Mutating an antibody Fv against ribonuclease P protein component 1

The target is ribonuclease P protein component 1 from Nitrososphaerota.

Target sequence: MTSPENVLVHEIIGLDAKIVESTDPTLEGVSGSIVFETKNMISIRSDLDSSVKQIAKRAAKKIEIKTHFGVCFISGSSLIGRPEDRISRLNN

Starting binder, with VH and VL each numbered sequentially: VH: QVQLVQSGAEVKKPGASVKVSCKASGYTFTDLVIHWVRQAPGQGLEWIGEFFIRFDSTNYNEKFKSKATMTVDTSTNTAYMELSSLRSEDTAVYYCASNDLDDDGLALDYWGQGTLVTVSS VL: DIQMTQSPSSLSASVGDRVTITCSASSSVADLYWYQQKPGKAPKLLIYDDSNLASGVPSRFSGSGSGTDYTFTISSLQPEDIATYYCQQGNSSPPTFGQGTKVEIK

All structures and outcomes here come from computation, and none has been measured.

Checked in silico, VH p.Phe55Met/VH p.Asp102Gln/VL p.Gly90Ala looks like a large downgrade from the starting design. VH Phe55 originally rests against target Val35, Phe36 and Val52, while the other two positions only graze the target. The variant yields no reliable bound structure, so harm from removing the aromatic ring is only an inference.

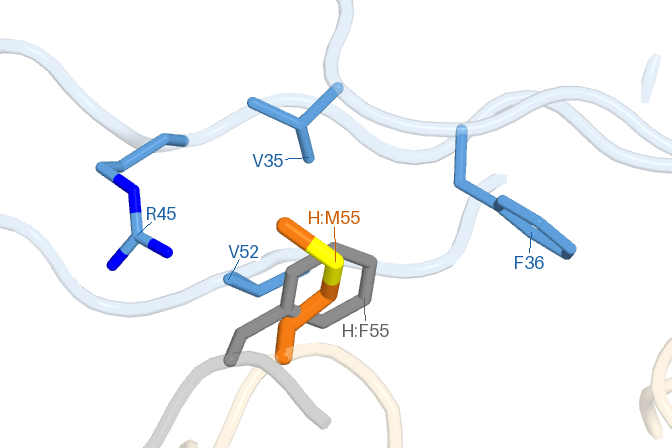
VH p.Phe55Met, with the old side chain gray, the new one orange, and target Val35, Phe36, Arg45 and Val52 blue. Throughout, dashed lines are the polar contacts of just the one model drawn; a bond that most other predictions lack is treated as absent in the text.

The thing to know about VH p.Phe52Val/VH p.Ser57Lys/VH p.Leu101Phe is that it greatly weakens the predicted interaction. Beforehand, VH Phe52 lies against target Val52 and Gln54, VH Ser57 hydrogen-bonds to the target Val52 backbone, and VH Leu101 meets target Phe36. The variant cannot be placed with confidence, and no single mutation can be blamed.

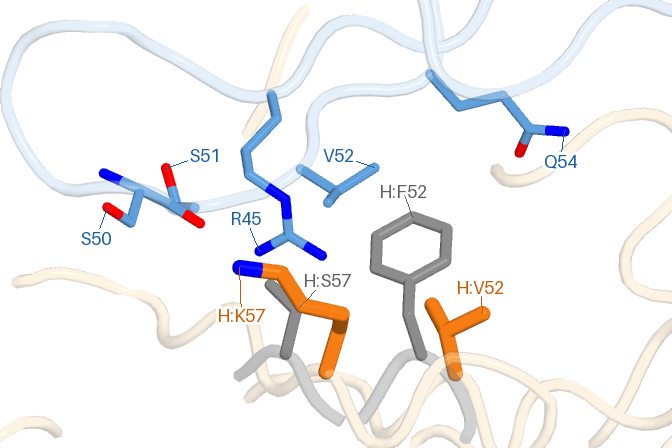
VH p.Phe52Val/VH p.Ser57Lys laid onto the earlier pose, near target Ser51, Val52 and Gln54.

In summary, VH p.Phe55Lys/VH p.Ser57Trp/VL p.Ala30Glu sends predicted binding steeply downward. It puts a charge where VH Phe55 covered a nonpolar patch and a bulky ring in place of the hydrogen-bonding serine. VL Ala30 contacts target Arg58, so glutamate might seem complementary, but no trustworthy pose emerges to show a salt bridge.

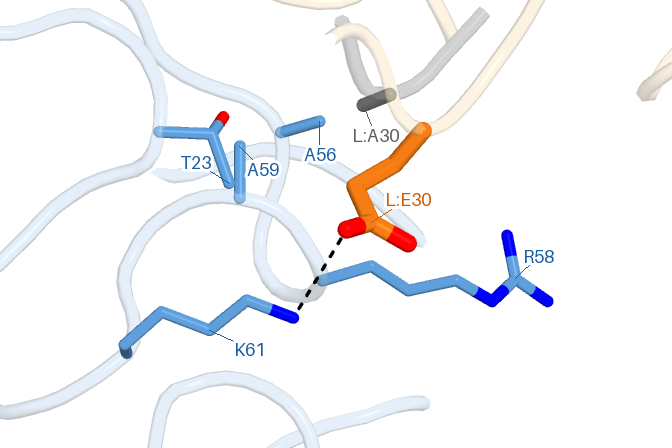
VL p.Ala30Glu beside target Arg58, Ala59 and Lys61.

When VH p.Ser57Pro/VH p.Leu106Val/VL p.Ser92Ala is introduced into the running best, modelled binding is severely weakened. VH Leu106 normally touches target Met41 and Gln54, and VL Ser92 touches target Ile55. Valine shortens the former's reach, and proline removes the hydrogen-bond donors at VH 57, though the resulting contacts are uncertain.

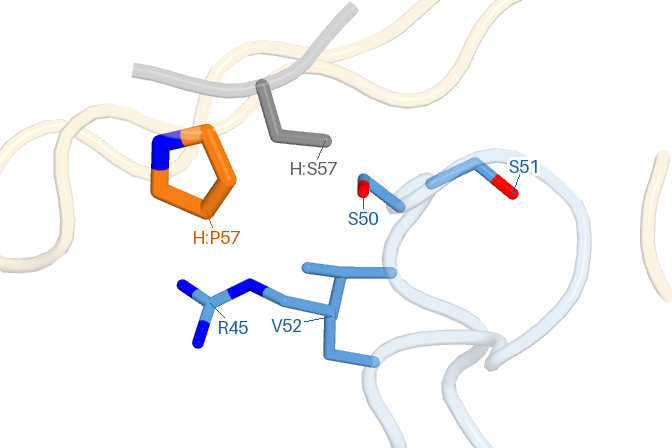
VH p.Ser57Pro with target Arg45, Ser50, Ser51 and Val52.

Carrying VH p.Phe52Leu/VH p.Phe55Arg/VH p.Leu101Val, the binder is predicted to be far weaker than the running best. The original residues together cover target Val35, Phe36 and Val52. Shrinking two and charging the third plausibly spoils that hydrophobic cover, but there is no dependable model of the new complex.

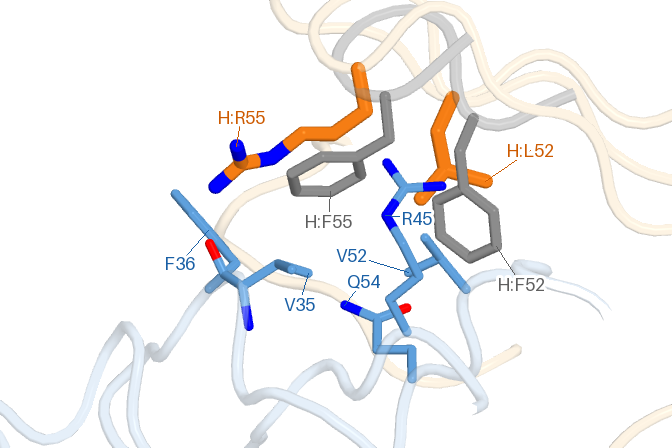
VH p.Phe52Leu/VH p.Phe55Arg superimposed on the earlier pose, with target Val35, Phe36, Arg45 and Val52.

The bottom line on VH p.Asp102Asn/VH p.Gly105Glu/VL p.Ser92Asp is poorer predicted binding. VL 92 trades packing against target Ile55 for a hydrogen bond to target Thr26 and a close approach to target Asp24, where like charges probably repel. VH Asn102 remains peripheral and VH Glu105 finds no lasting partner, while VH Asp104 loses a hydrogen bond to target Asn40.

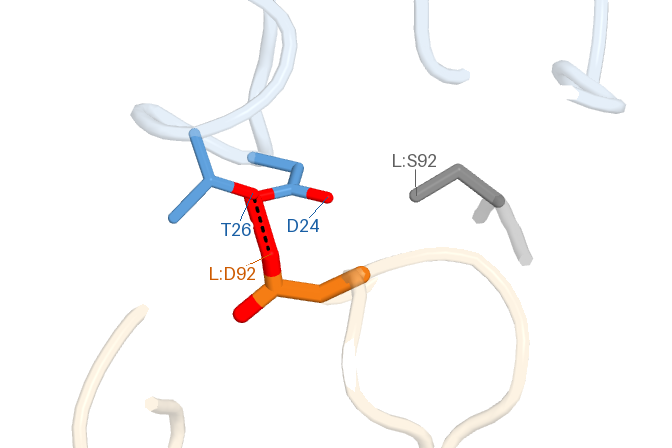
VL p.Ser92Asp near target Asp24 and Thr26, with the old binder laid onto the new pose.

Examined computationally, VH p.Phe52Ile/VH p.Phe55Tyr/VL p.Ser28Leu looks like a downgrade. VH Ile52 keeps the phenylalanine's partners, and VL Leu28 gains packing and a backbone hydrogen bond with target Thr23. However, VH 55 and VH Leu101 both lose their packing against target Phe36. VH Asp102 now meets that ring, perhaps an inadequate replacement for nonpolar side chains.

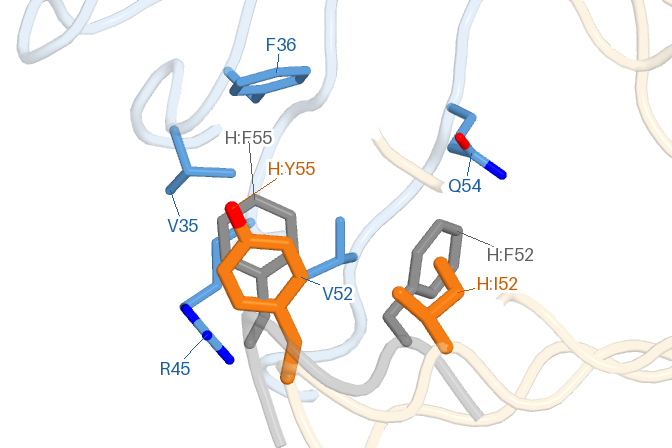
VH p.Phe52Ile/VH p.Phe55Tyr among target Val35, Phe36, Val52 and Gln54.

The main point about VH p.Phe52Asp/VH p.Ser57Tyr/VH p.Asp104Phe is that it sharply weakens the computed interaction. VH Asp104 hydrogen-bonds to Thr38 and Asn40 in a target loop, which a phenylalanine side chain cannot do. VH 52 undergoes the reverse swap, acquiring a charge beside nonpolar target Val52. With no credible pose, these mismatches and the loss of VH Ser57 all remain possible causes.

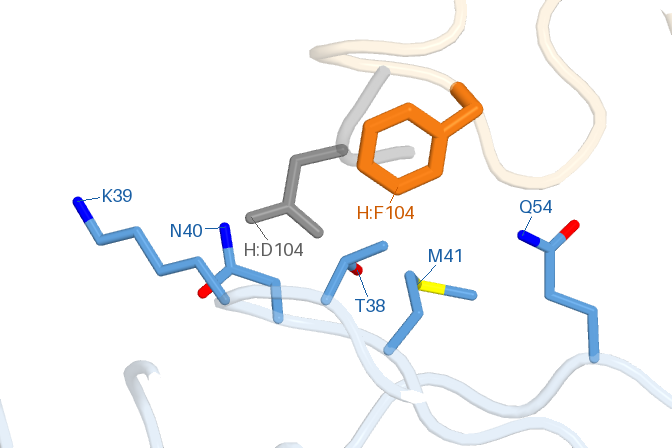
VH p.Asp104Phe laid onto the earlier pose, with target Thr38, Lys39 and Asn40.

For VH p.Arg54Tyr/VL p.Ser28Asn/VL p.Ala30Arg, the direction of predicted binding is strongly downward. VH Arg54 and VL Ser28 only skim the target, whereas VL Ala30 packs against target Arg58 and hydrogen-bonds to it through the backbone. A second arginine there could bring crowding and repulsion, although the variant's placement is too uncertain to tell.

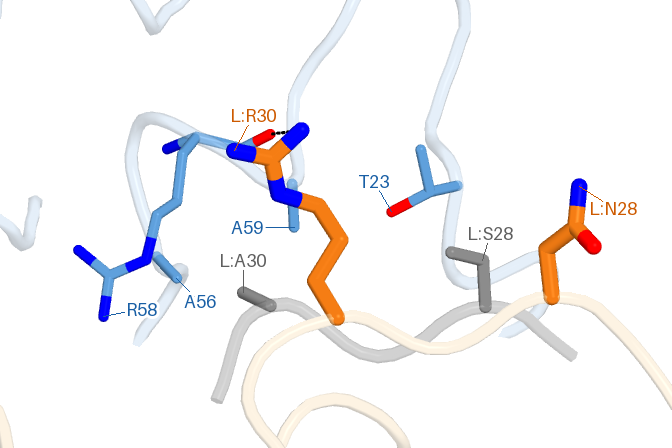
VL p.Ser28Asn/VL p.Ala30Arg near target Thr23, Arg58 and Ala59.

When VH p.Gly105Asn/VL p.Asp31Ala/VL p.Pro94Leu is introduced into the running best, still the starting design, predicted binding improves. VL Leu94 packs against target Lys53, which proline scarcely reached, and plausibly suits the lysine's hydrocarbon stem. VL Ser27 and Ser28 also engage target Thr23, and VL Asn91 adds packing against target Asp24. Neither VH Asn105 nor VL Ala31 makes a persistent contact, so the salt bridge from VL Asp31 to target Arg58 is expendable in this combination. All three mutations are carried forward.

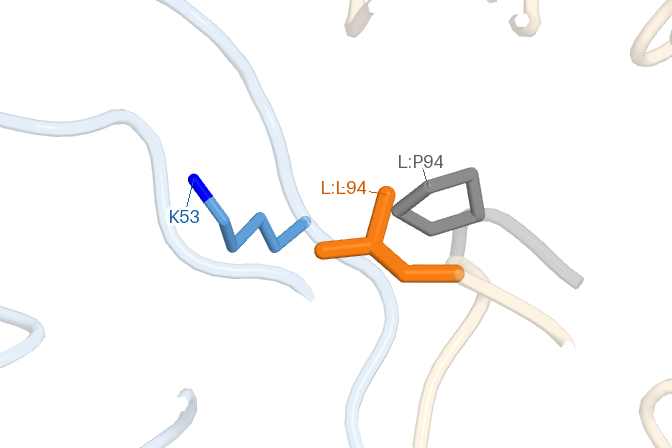
VL p.Pro94Leu beside target Lys53.

With VH p.Ser57Pro/VH p.Leu101Arg/VL p.Ser27Asn, the binder is expected to be much weaker than the running best. VH Pro57 gives up the packing and hydrogen bond at target Val52, VH Arg101 leaves target Phe36, and VL Asn27 loses the bond to the target Thr23 backbone. VH Phe55 and Asn59 also release target Val52, suggesting that the disturbance spreads along their loop.

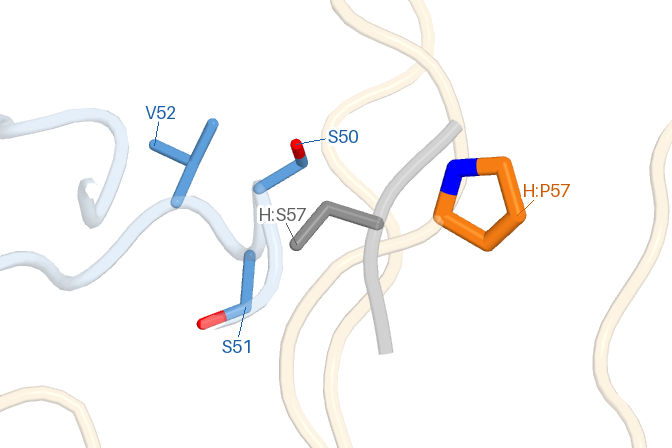
VH p.Ser57Pro next to target Ser50, Ser51 and Val52.

The net result of VH p.Phe52Ile/VH p.Asn99Lys/VH p.Asp100Glu is improved predicted binding. VH Lys99 hydrogen-bonds to target Gln54, which the shorter asparagine only brushed, and the VH Leu101 backbone bonds to it too. These bonds may offset lost packing, since VH Ile52 retains only target Val52 and VH Leu106 leaves target Gln54. VH Asp102 and VL Ser92 gain packing against target Phe36 and Leu27, respectively, while VH 100 still has no stable partner. This variant becomes the running best.

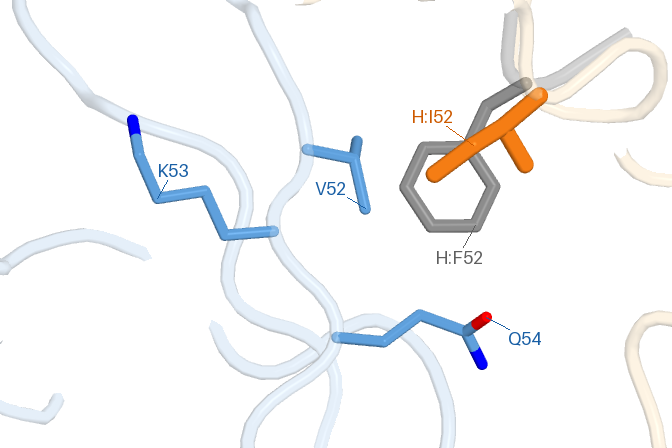
VH p.Phe52Ile with target Val52, Lys53 and Gln54.

Checked in silico, VH p.Phe55Tyr/VH p.Asn59Ser/VH p.Leu106Phe looks like a wash. VH Phe106 extends beyond target Met41 to Gln54, Ile55 and Ala56, and VH 59 switches its hydrogen bond from the target Val52 backbone to target Lys53. Among the losses, VH 55 and VH Leu101 again part from target Phe36. The changes appear to cancel, and the mutations are not kept.

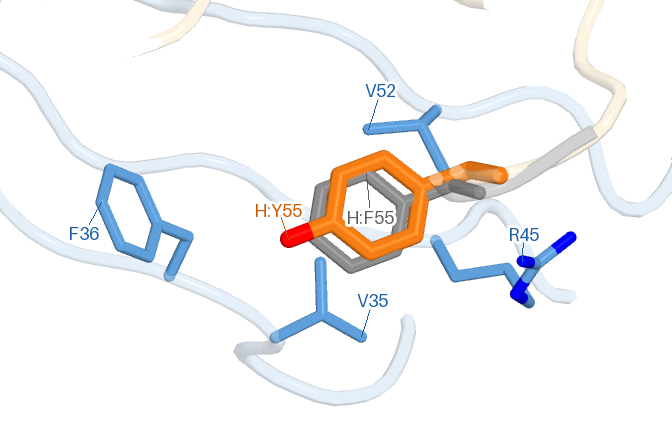
VH p.Phe55Tyr with target Val35, Phe36, Arg45 and Val52.

The thing to know about VH p.Arg54Tyr/VH p.Leu101Phe/VL p.Leu94Phe is that it strengthens the modelled interaction. VH Phe101 and VL Phe94 retain packing against target Phe36 and Lys53, respectively, and their broader rings may fit better, though the unchanged partners do not establish this. VH Tyr54 holds no regular contact, and VH Ile52 picks up target Gln54. All three mutations are kept. Both VH mutations appeared earlier in much poorer variants, so a combination's result need not describe its parts.

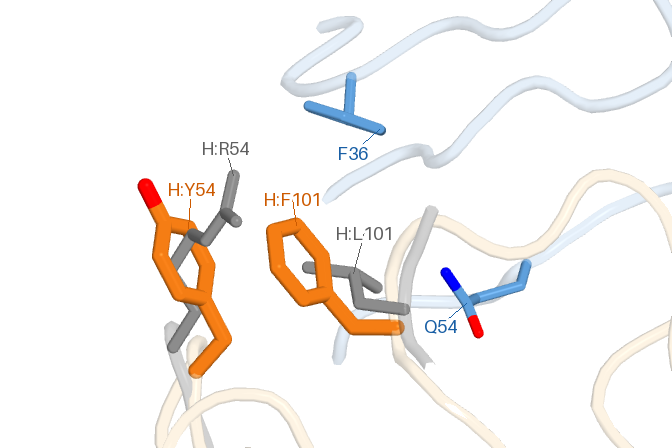
VH p.Arg54Tyr/VH p.Leu101Phe near target Phe36 and Gln54.

In summary, VH p.Phe55Leu/VH p.Lys99Tyr/VL p.Ser27Ala drives predicted binding far downward. VH Leu55 keeps target Val52 but loses target Val35, and VL Ala27, lacking a hydroxyl, drops the bond to target Thr23. VH Tyr99 still hydrogen-bonds to target Gln54 and packing around that residue grows, but its bond to the VH Phe101 backbone disappears. The added packing apparently does not repay the losses.

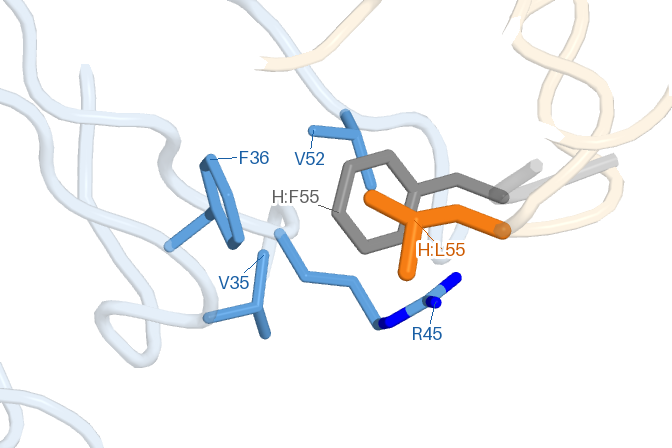
VH p.Phe55Leu with target Val35, Phe36, Arg45 and Val52.

The best design overall carries VH p.Phe52Ile/p.Arg54Tyr/p.Asn99Lys/p.Asp100Glu/p.Leu101Phe/p.Gly105Asn and VL p.Asp31Ala/p.Pro94Phe. Its interface is modelled with confidence, and its predicted binding is far better than at the start.

Final sequence: VH: QVQLVQSGAEVKKPGASVKVSCKASGYTFTDLVIHWVRQAPGQGLEWIGEFIIYFDSTNYNEKFKSKATMTVDTSTNTAYMELSSLRSEDTAVYYCASKEFDDDNLALDYWGQGTLVTVSS VL: DIQMTQSPSSLSASVGDRVTITCSASSSVAALYWYQQKPGKAPKLLIYDDSNLASGVPSRFSGSGSGTDYTFTISSLQPEDIATYYCQQGNSSFPTFGQGTKVEIK

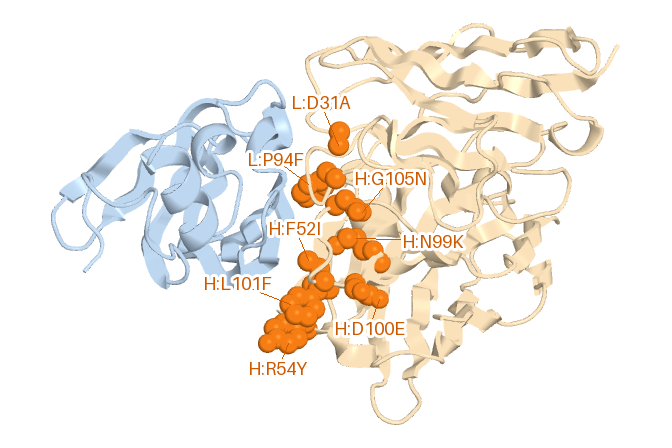
The whole final complex, with the target pale blue, the binder pale orange, and side chains that differ from the start as orange spheres.

The predictions favor nonpolar cover over the target's strand residues Val35, Phe36, Met41 and Val52, supplied by VH Ile52, Phe55, Phe101 and Leu106. No variant replacing VH Phe55 improves, although those with tyrosine fare least badly. A large hydrophobic side chain at VL 94 appears to suit target Lys53.

They also favor hydrogen bonds from VH Ser57 and Asn59 to the target Val52 backbone, VH Lys99 to target Gln54, VH Asp104 to target Thr38 and Asn40, and VL Ser27 to the target Thr23 backbone. VL Asn91 and Ser93 add backbone pairing with target Ala56 and Gln54.

Because the mutations come in groups, the cautions are inferences: avoid replacing VH Ser57, placing charge at VH 52, 55 or 101, giving VL 30 a long charged side chain, or putting an acid at VL 92 beside target Asp24.